# Fitting a minibinder to a sigma factor surface

The surface covered by this binder was built mostly from helices, with some loop at its margins, and offered a mixture of aliphatic, aromatic and charged side chains. It belonged to a sigma24-family RNA polymerase sigma subunit from Desulfallaceae, and the sequence used may represent just one domain of that protein.

Target sequence: MPEKSSLVNDLDQLIIQVYTAGFYLTGHREKAEQLSALVFDKFSLPGFKTNKNLVWLLFCHVFRQYCEEQEEIGMNTTCSESHFLSGVELIQRALLELPPRERVAVILKYKVGLDCGEIAGCMDCSTNHVLGLLAAGKDKLRSKLSL

Starting binder, a 65-residue miniprotein: MDDIQKLFFVFTEERDKDMAQFILSEFKEMSELEKQGFLKSLRTKSQARFYRSFLKVRKAVLEEQ

Predicted structure:
């Protein structure tokens, strides 16, 4: 496999991961695109190198600002747009009902695949705090989904 | 093993594939003229900004070759 093809493939996967994380955090394609755009504006420099930890640090910062803006405006981001809830839509709804910090920790862990140390660095908190967020978020998901 | 990990893997896979398919296969394969037409047709600045950022980063990586 050519090294050039592998590097481009890794970049494409990172872009998809950022978008996917944004989608599951907000429930809206347009908002996922907005968050992704804000993150990837930082990678417009010549000689671009992908750094996954920096990407997720920026992502968490961008999402925190997004949540603060939603609270100031008083907008509710938990609206469902489906008349019939499939399995994935039930998971999406349960995620949106999580407190934002639990939601971010769960998504970084289970959709992105970061370990607790990486998550702690991205969220600027201790590893023990991340463990608490994950435990609380997982317990709420189990309850909401009758697991 | 983890019930939460299994839940995400089993129930989100098809949605994740659908989102990835547009980004990887159809948008990347457009000619520059087609991309400009597509970007002009987008109704929100967020959509256009996302796709321009994606194309810009990808082009920079390819041109380092």
């Amino acid at each position: 496999m050519p090294e050039k093809s592998s590097l481009v493939n890794d970049l494409d996967q990172l872009i998809i991961q950022v978008y996917t994380a944004g989608f599951y955090l907000t429930g809206h394609r347009e908002k996922a695109e907005q968050l992704s755009a804000l993150v990837f504006d930082k990678f417009s420099l010549p000689g671009f190198k992908t750094n996954k930890n920096l990407v997720w640090l920026l992502f968490c910062h961008v999402f925190r600002q997004y949540c603060e803006e939603q609270e100031e405006i008083g907008m509710n981001t938990t609206c469902s747009e489906s008349h019939f809830l499939s399995g994935v839509e039930l998971i999406q709804r349960a995620l949106l009902e999580l407190p934002p910090r639990e939601r971010v920790a769960v998504i970084l862990k289970y959709k992105v695949g970061l370990d607790c140390g990486e998550i702690a660095g991205c969220m600027d908190c201790s590893t023990n705090h991340v463990l608490g967020l994950l435990a609380a978020g997982k317990d709420k998901l189990r309850s909401k989904l009758s697991l | 093993m983890d019930d939460i990990q299994k839940l995400f893997f089993v129930f989100t896979e098809e949605r994740d594939k659908d989102m990835a398919q547009f980004i990887l296969s159809e948008f990347k394969e457009m000619s520059e003229l087609e991309k400009q037409g597509f970007l002009k047709s987008l109704r929100t600045k967020s959509q256009a900004r996302f796709y321009r950022s994606f194309l810009k980063v990808r082009k920079a990586v390819l041109e380092e070759q």

Every structure and binding effect described here was predicted by computation, and none was measured. In each round, a script made several mutations in the parent sequence, meaning the best design so far, and the variant was compared with that parent. Mutations always refer to the binder. The starting design had no reliably modelled position on the target, so its residues had no contacts that could be assigned.

## The binder's first and third helices

Round 1 made D3Y and T12L in helix 1, replacing an acid and a small polar residue. The pair was best thought of as a downgrade to predicted binding. The variant found no settled position either, so added hydrophobic bulk at these sites appeared insufficient to anchor it.

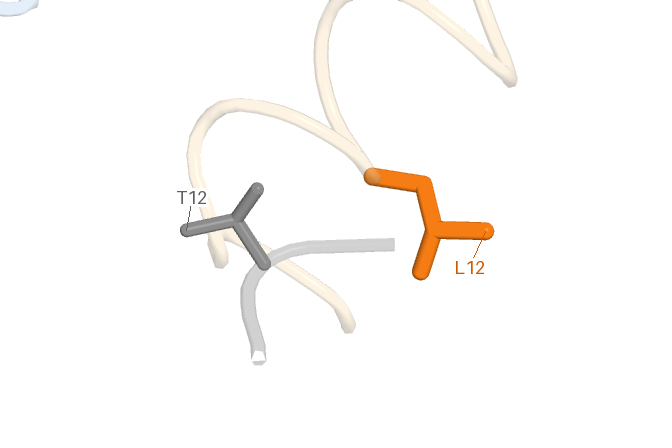
T12L, with the old binder overlaid on the new pose and no target residue near enough to draw; close-ups show old side chains in gray, new ones in orange and target residues in blue. In every panel, a dashed line is a polar contact in that particular model; some don't hold up in repeat predictions, and the text doesn't count them.

Round 2 combined D2L at the N terminus, R15K in helix 1 and S46D in helix 3, moving a negative charge along the chain. The prediction was a worse binder. Its placement remained uncertain, leaving no contacts to explain the decline.

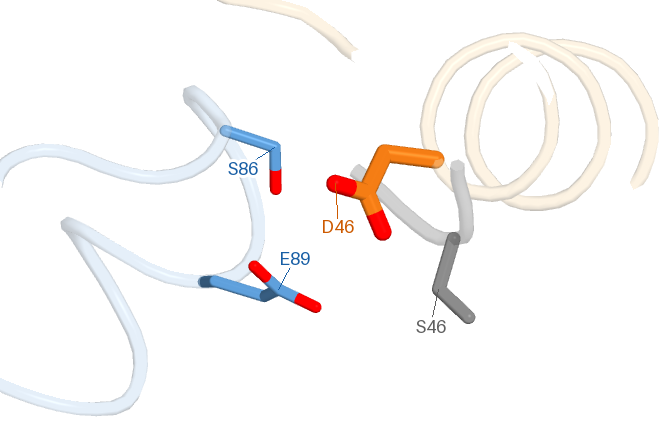
S46D near target S86 and E89, with the old binder overlaid on the new pose.

Round 3 altered three hydrophobic residues with I4N and F11M in helix 1 and F50Y in helix 3. The computed affinity trailed that of the parent sequence. Hydrophobic character had been reduced, but without a dependable complex this could not be tied to the result.

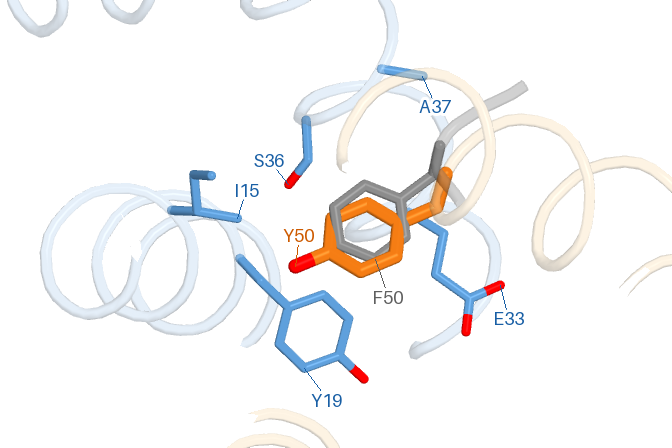
F50Y beside target I15, Y19, E33, S36 and A37.

Round 4 rearranged charge through D3R, R15K and S53D, reversing it at position 3 and introducing it at position 53. The model flagged a loss of affinity. Again, no trustworthy interface emerged.

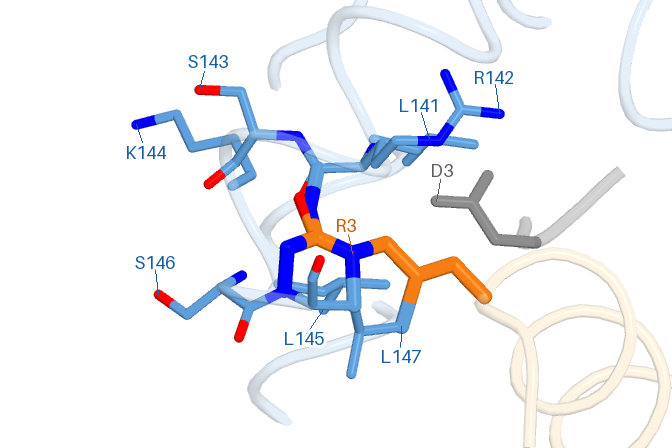
D3R beside target residues L141 through L147, with the old binder overlaid on the new pose.

Round 5 made R15K and L24F in helix 1, Y51N in helix 3 and Q65K at the C terminus. Together they amounted to a downgrade in modelled binding. The binder still lacked a defined site, and the effects of gaining one ring and losing another could not be separated.

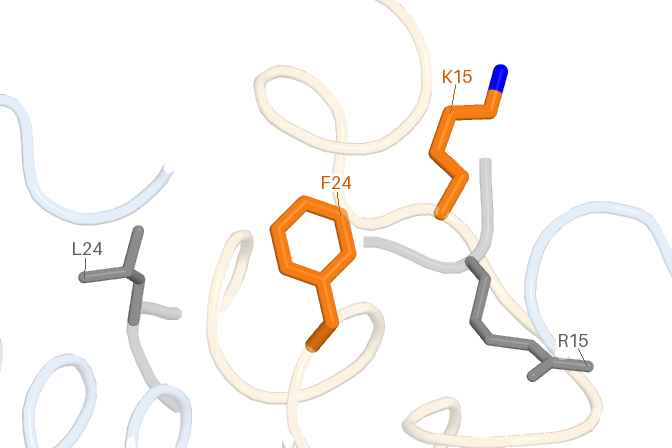
R15K and L24F, with the old binder overlaid on the new pose and no target residue close enough to draw.

## Helix 3 and the middle of helix 1

Round 6 combined D2H and A20V with two helix 3 mutations, S46Q and F50Y, none at a residue with a known partner. A worse binder was predicted. These modest enlargements left the docking unresolved, and the starting design remained the parent sequence.

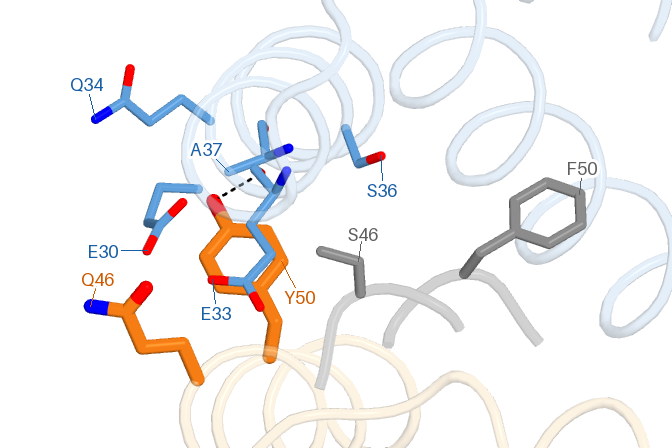
F50Y and S46Q near target E30, E33, Q34, S36 and A37, with the old binder overlaid on the new pose.

Round 7 introduced I4V and F8Q in helix 1 and Q47G and E64K in helix 3, again without contacts to go on. Predicted affinity fell short of the parent's. No clear pose appeared. Glycine tends to destabilize helices and F8Q removed a large nonpolar surface, but either explanation was speculative.

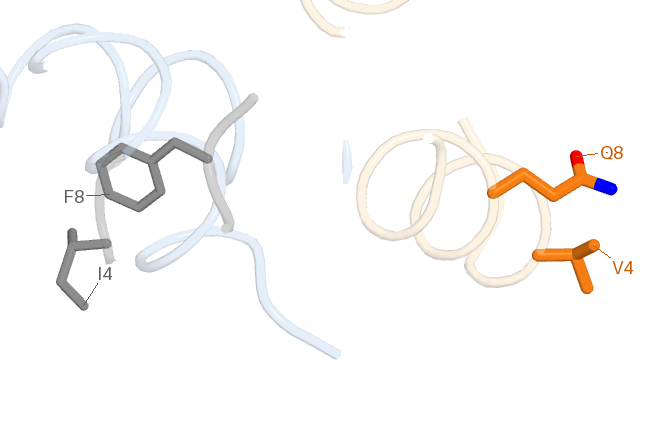
F8Q and I4V, with the old binder overlaid on the new pose and no target residue within drawing range.

Round 8 made Q5D in helix 1 and F54Y, A60K and V61Y in helix 3, all at residues still without assigned partners. The model flagged a large gain in affinity, and the variant became the parent sequence.

The binder now had a well-defined position. Its Y54 hydrogen-bonded to target D12 and packed against that residue, I15 and F40. Binder K60 lay along target F43, S44 and L45 and hydrogen-bonded to the backbone of F43 and F48. Binder Y61 covered target L7, L11 and T50, while D5 made no persistent contact.

The helix 3 mutations probably worked as a set of anchors. Tyrosine supplied a hydroxyl that phenylalanine lacked, lysine could reach backbone carbonyls that alanine could not, and a ring covered more surface than valine. No variant isolated their individual contributions.

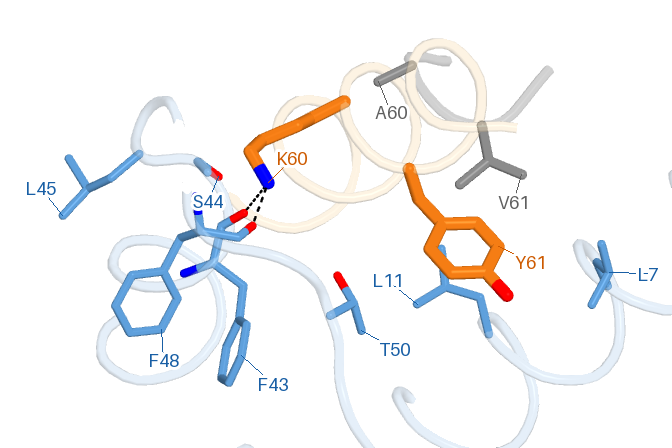
A60K and V61Y against target L7, L11, F43, S44, L45, F48 and T50.

Round 9 made L7S, R15T and M19S in helix 1, where the old side chains had rested on target I91, F23 and Y19, respectively. This was a downgrade to predicted binding. Neither serine held a contact, and binder T15 touched target Y24 instead of F23. Binder D5 gained a salt bridge to target K138, but D3 lost its bridge to target R142. Short polar residues probably covered this hydrophobic stretch too poorly.

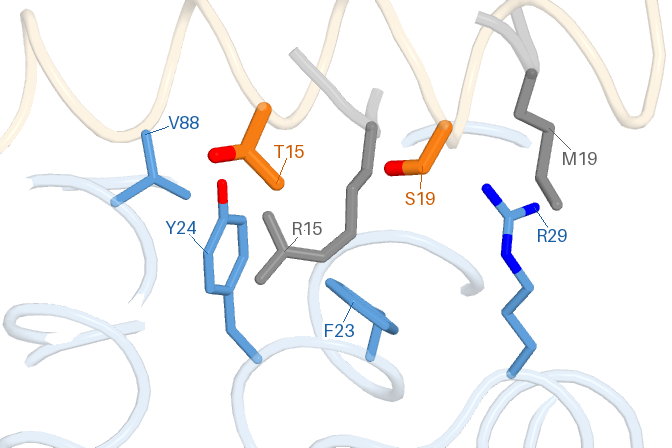
R15T and M19S near target F23, Y24, R29 and V88, with the old binder overlaid on the new pose.

Round 10 combined E13K, S46N, Q47E and F50L. Binder E13 had no lasting partner, S46 touched target E30 and hydrogen-bonded to E33, and Q47 also met target E33, through a backbone hydrogen bond. Binder F50 packed against target Y19, E33, S36 and F40. The prediction was a far worse binder, and the defined pose disappeared. Placing an acid near target E33 while shrinking a well-packed ring may have dislodged helix 3.

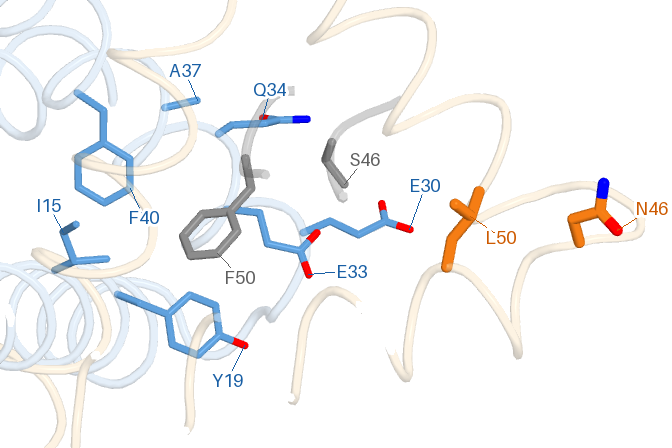
F50L and S46N near target I15, Y19, E30, E33, Q34, A37 and F40, with the variant overlaid on the parent's pose.

## Around target Y19, F23 and E33

Round 11 made F9N and F22Y in helix 1, replacing two phenylalanines that had no consistent contact with the target. The predicted affinity far exceeded the parent's, and both mutations were carried forward.

Binder N9 only grazed target Y110, and Y22 packed against target R29. Nearby, binder L7 gained target L145, and F8 gained packing and a backbone hydrogen bond with target K111, although binder F11 lost target Y24 and L95. The new side chains' own contacts seemed too modest to explain so large a change. Replacing unused hydrophobic surface with more polar groups may have let helix 1 seat better.

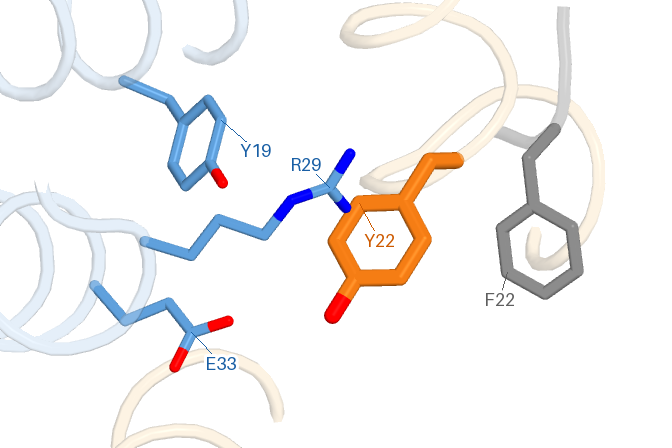
F22Y beside target Y19, R29 and E33, with the old binder overlaid on the new pose.

Round 12 made Q47E, K56N, R58L and K60H along helix 3. Binder Q47 and K56 had lightly brushed target E33 and S44, respectively, and R58 had packed on target V8 and L11. Binder K60 had touched target S44 and L45 while bonding to the backbone of F43 and F48. The model flagged a large loss of affinity, and the parent was kept.

Binder E47 now sat close to the like charge of target E33. Binder H60 retained only target S44 and lost both backbone bonds, L58 retained only target L11, and N56 changed little. Charge repulsion and the loss of lysine's reach were both plausible causes.

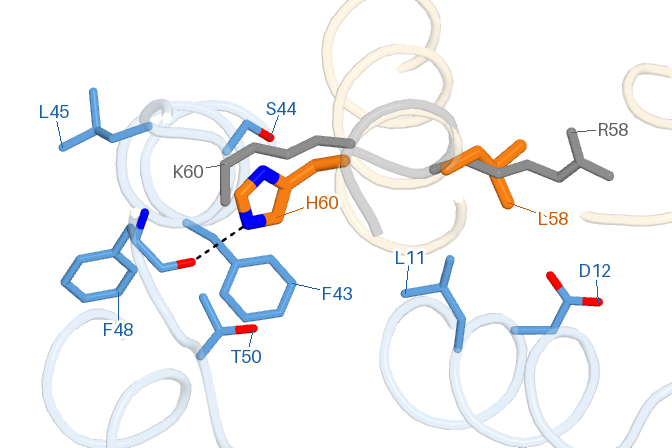
K60H and R58L near target L11, D12, F43, S44, L45, F48 and T50.

Round 13 introduced I4L, R15F and M19L. Binder I4 had packed on target Y110, K138 and R142. Binder R15 had lain against target F23, Y24 and V88 and hydrogen-bonded to Q92, while M19 had touched target Y19, F23 and Y24. The set was an upgrade to predicted binding and became the parent sequence.

Binder L4 kept target Y110 and K138. Binder F15 kept arginine's three packing partners without the hydrogen bond, and L19 settled on target Y19, T20 and F23. Binder F8 also gained target I91. The aromatic patch probably suited a ring better than a flexible charged chain, although the two leucines may have contributed too.

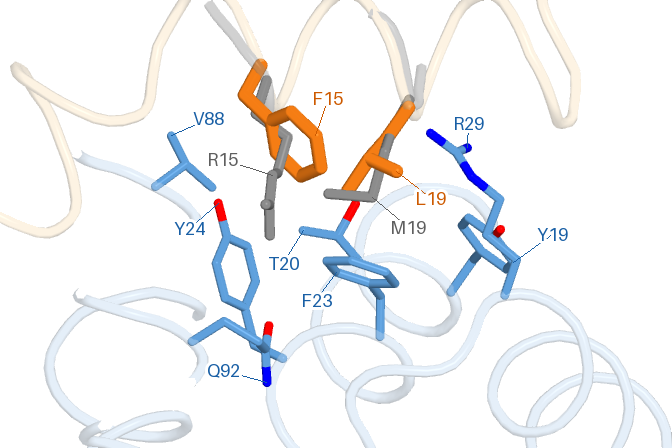
R15F and M19L near target Y19, T20, F23, Y24, R29, V88 and Q92.

## Helix 1 from target K138 to I16

Round 14 made L4V, Y22E, Q47E and E64K. Binder L4 had packed on target Y110 and K138, and Y22 had lain against target Y19 and R29 with a hydrogen bond to E33. Binder Q47 had a backbone bond to that same glutamate, and E64 merely skimmed target F48. A far worse binder was predicted, with no reliable pose. Two new acids around target E33 probably repelled it, compounding the loss of the tyrosine ring.

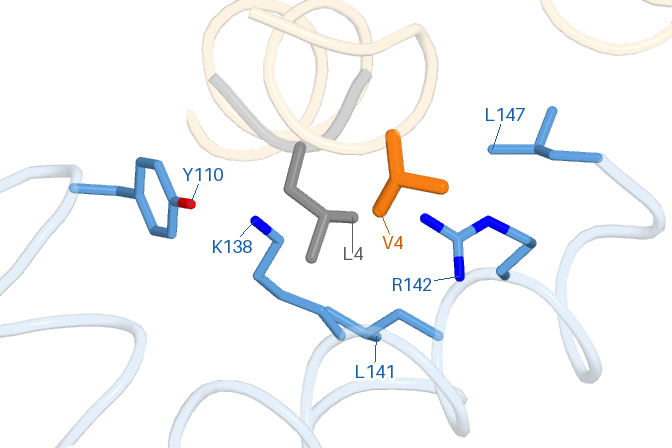
L4V beside target Y110, K138, L141, R142 and L147.

Round 15 made D5S, T12N and R49K. Binder D5 had rested on target Y110, T12 had hydrogen-bonded to target K111, and R49 had packed on target A37 and L38 while forming a salt bridge with D41. The computed affinity trailed that of the parent sequence.

All three replacements made only glancing contacts. The hydrogen bond at position 12 and the salt bridge at 49 vanished, as did a bond from binder N9 to the backbone of target Y110. Even conservative mutations could evidently disturb polar contacts, probably because these depend on length and geometry as well as charge.

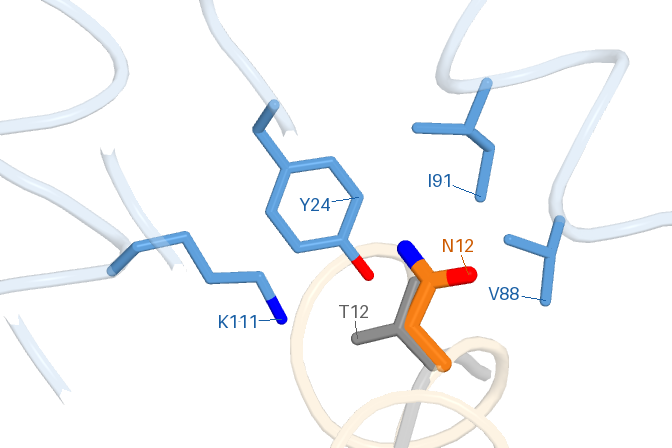
T12N near target Y24, V88, I91 and K111.

Round 16 combined F15L, L24F and E64D. Binder F15 had packed on target F23, Y24 and V88, L24 had packed on target D12, I15 and I16, and E64 had just reached target F48. The model flagged a large drop in affinity.

The new residues kept all these partners, so their contacts did not explain the result. Elsewhere, some packing was gained, but binder K28 lost its packing on target D12, F50 lost target I15, and N9 lost its bond to target Y110. A smaller residue at 15 and a bulkier one at 24 may have shifted the helix.

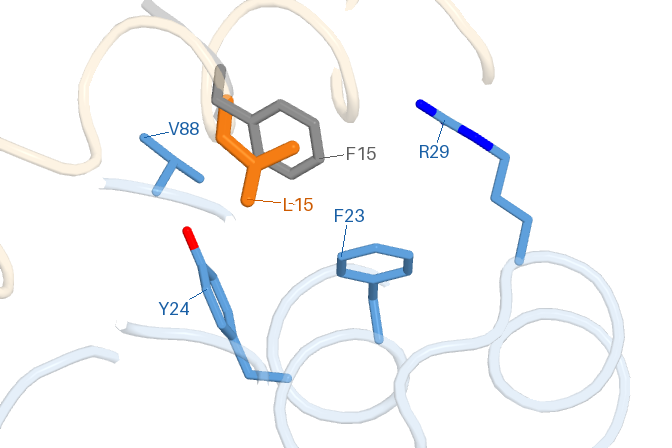
F15L beside target F23, Y24, R29 and V88.

Round 17 made L7E and F15P. Binder L7 had packed on target I91 and L145, and F15 on target F23, Y24 and V88. The pair was a severe downgrade to predicted binding.

Binder E7 touched only target L147, and P15 held no contact. Binder F11 picked up new partners, but D3 lost its salt bridge to target R142, and F8 lost target L95 and its backbone bond to K111. Glutamate was probably unsuited to the nonpolar site, while proline both removed the aromatic ring and probably distorted the helix.

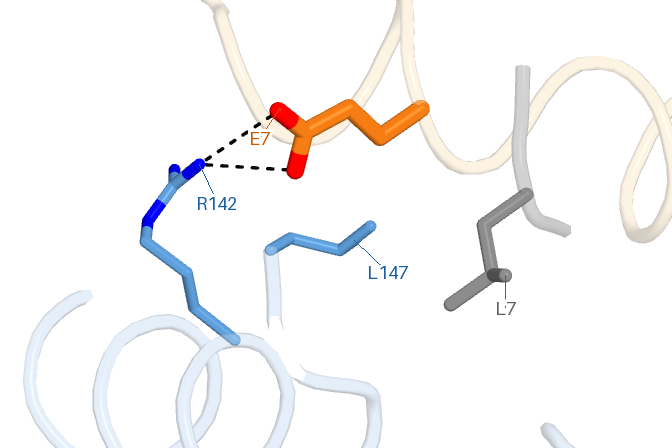
L7E near target R142 and L147, with the old binder overlaid on the new pose.

## The complete interface

The best design was the round 13 variant, carrying I4L, Q5D, F9N, R15F, M19L, F22Y, F54Y, A60K and V61Y. It was predicted to bind far better than the starting design, through a confidently modelled interface.

Final binder: MDDLDKLFNVFTEEFDKDLAQYILSEFKEMSELEKQGFLKSLRTKSQARFYRSYLKVRKKYLEEQ

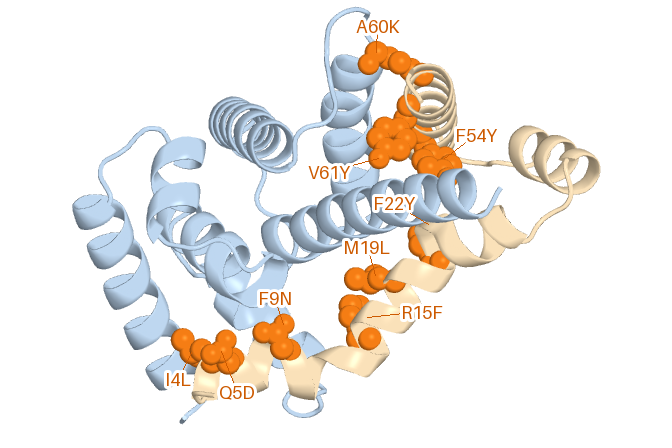
The final complex, with the target in pale blue, the binder in pale orange and side chains that differ from the start as orange spheres.

The predictions favored a hydrophobic face along binder helix 1. Leucine at 4 met target Y110 and K138, and leucine at 7 met target I91 and L145. Phenylalanine at 8 sat among target I91, L95, V106, Y110 and L141. Farther along, phenylalanine at 15 and leucine at 19 covered the patch around target F23, and tyrosine at 22 combined packing with a hydrogen bond to target E33.

On helix 3, the predictions favored phenylalanine at 50 against target I15, tyrosine at 54 bonding to target D12, lysine at 60 reaching the backbone of target F43 and F48, and tyrosine at 61 over target L7 and L11. Polar pairs completed the modelled interface: binder D3 with target R142, binder T12 and D16 with target K111, binder K28 with target D12, and binder R49 with target D41.

The predictions disfavored acids at binder positions 22 and 47 near target E33, serine or glutamate at 7, smaller side chains at 15, 50 and 60, and proline within helix 1. Because mutations always came in groups, these preferences were inferences. The most consistent warning was Q47E, which accompanied a large predicted loss every time it appeared.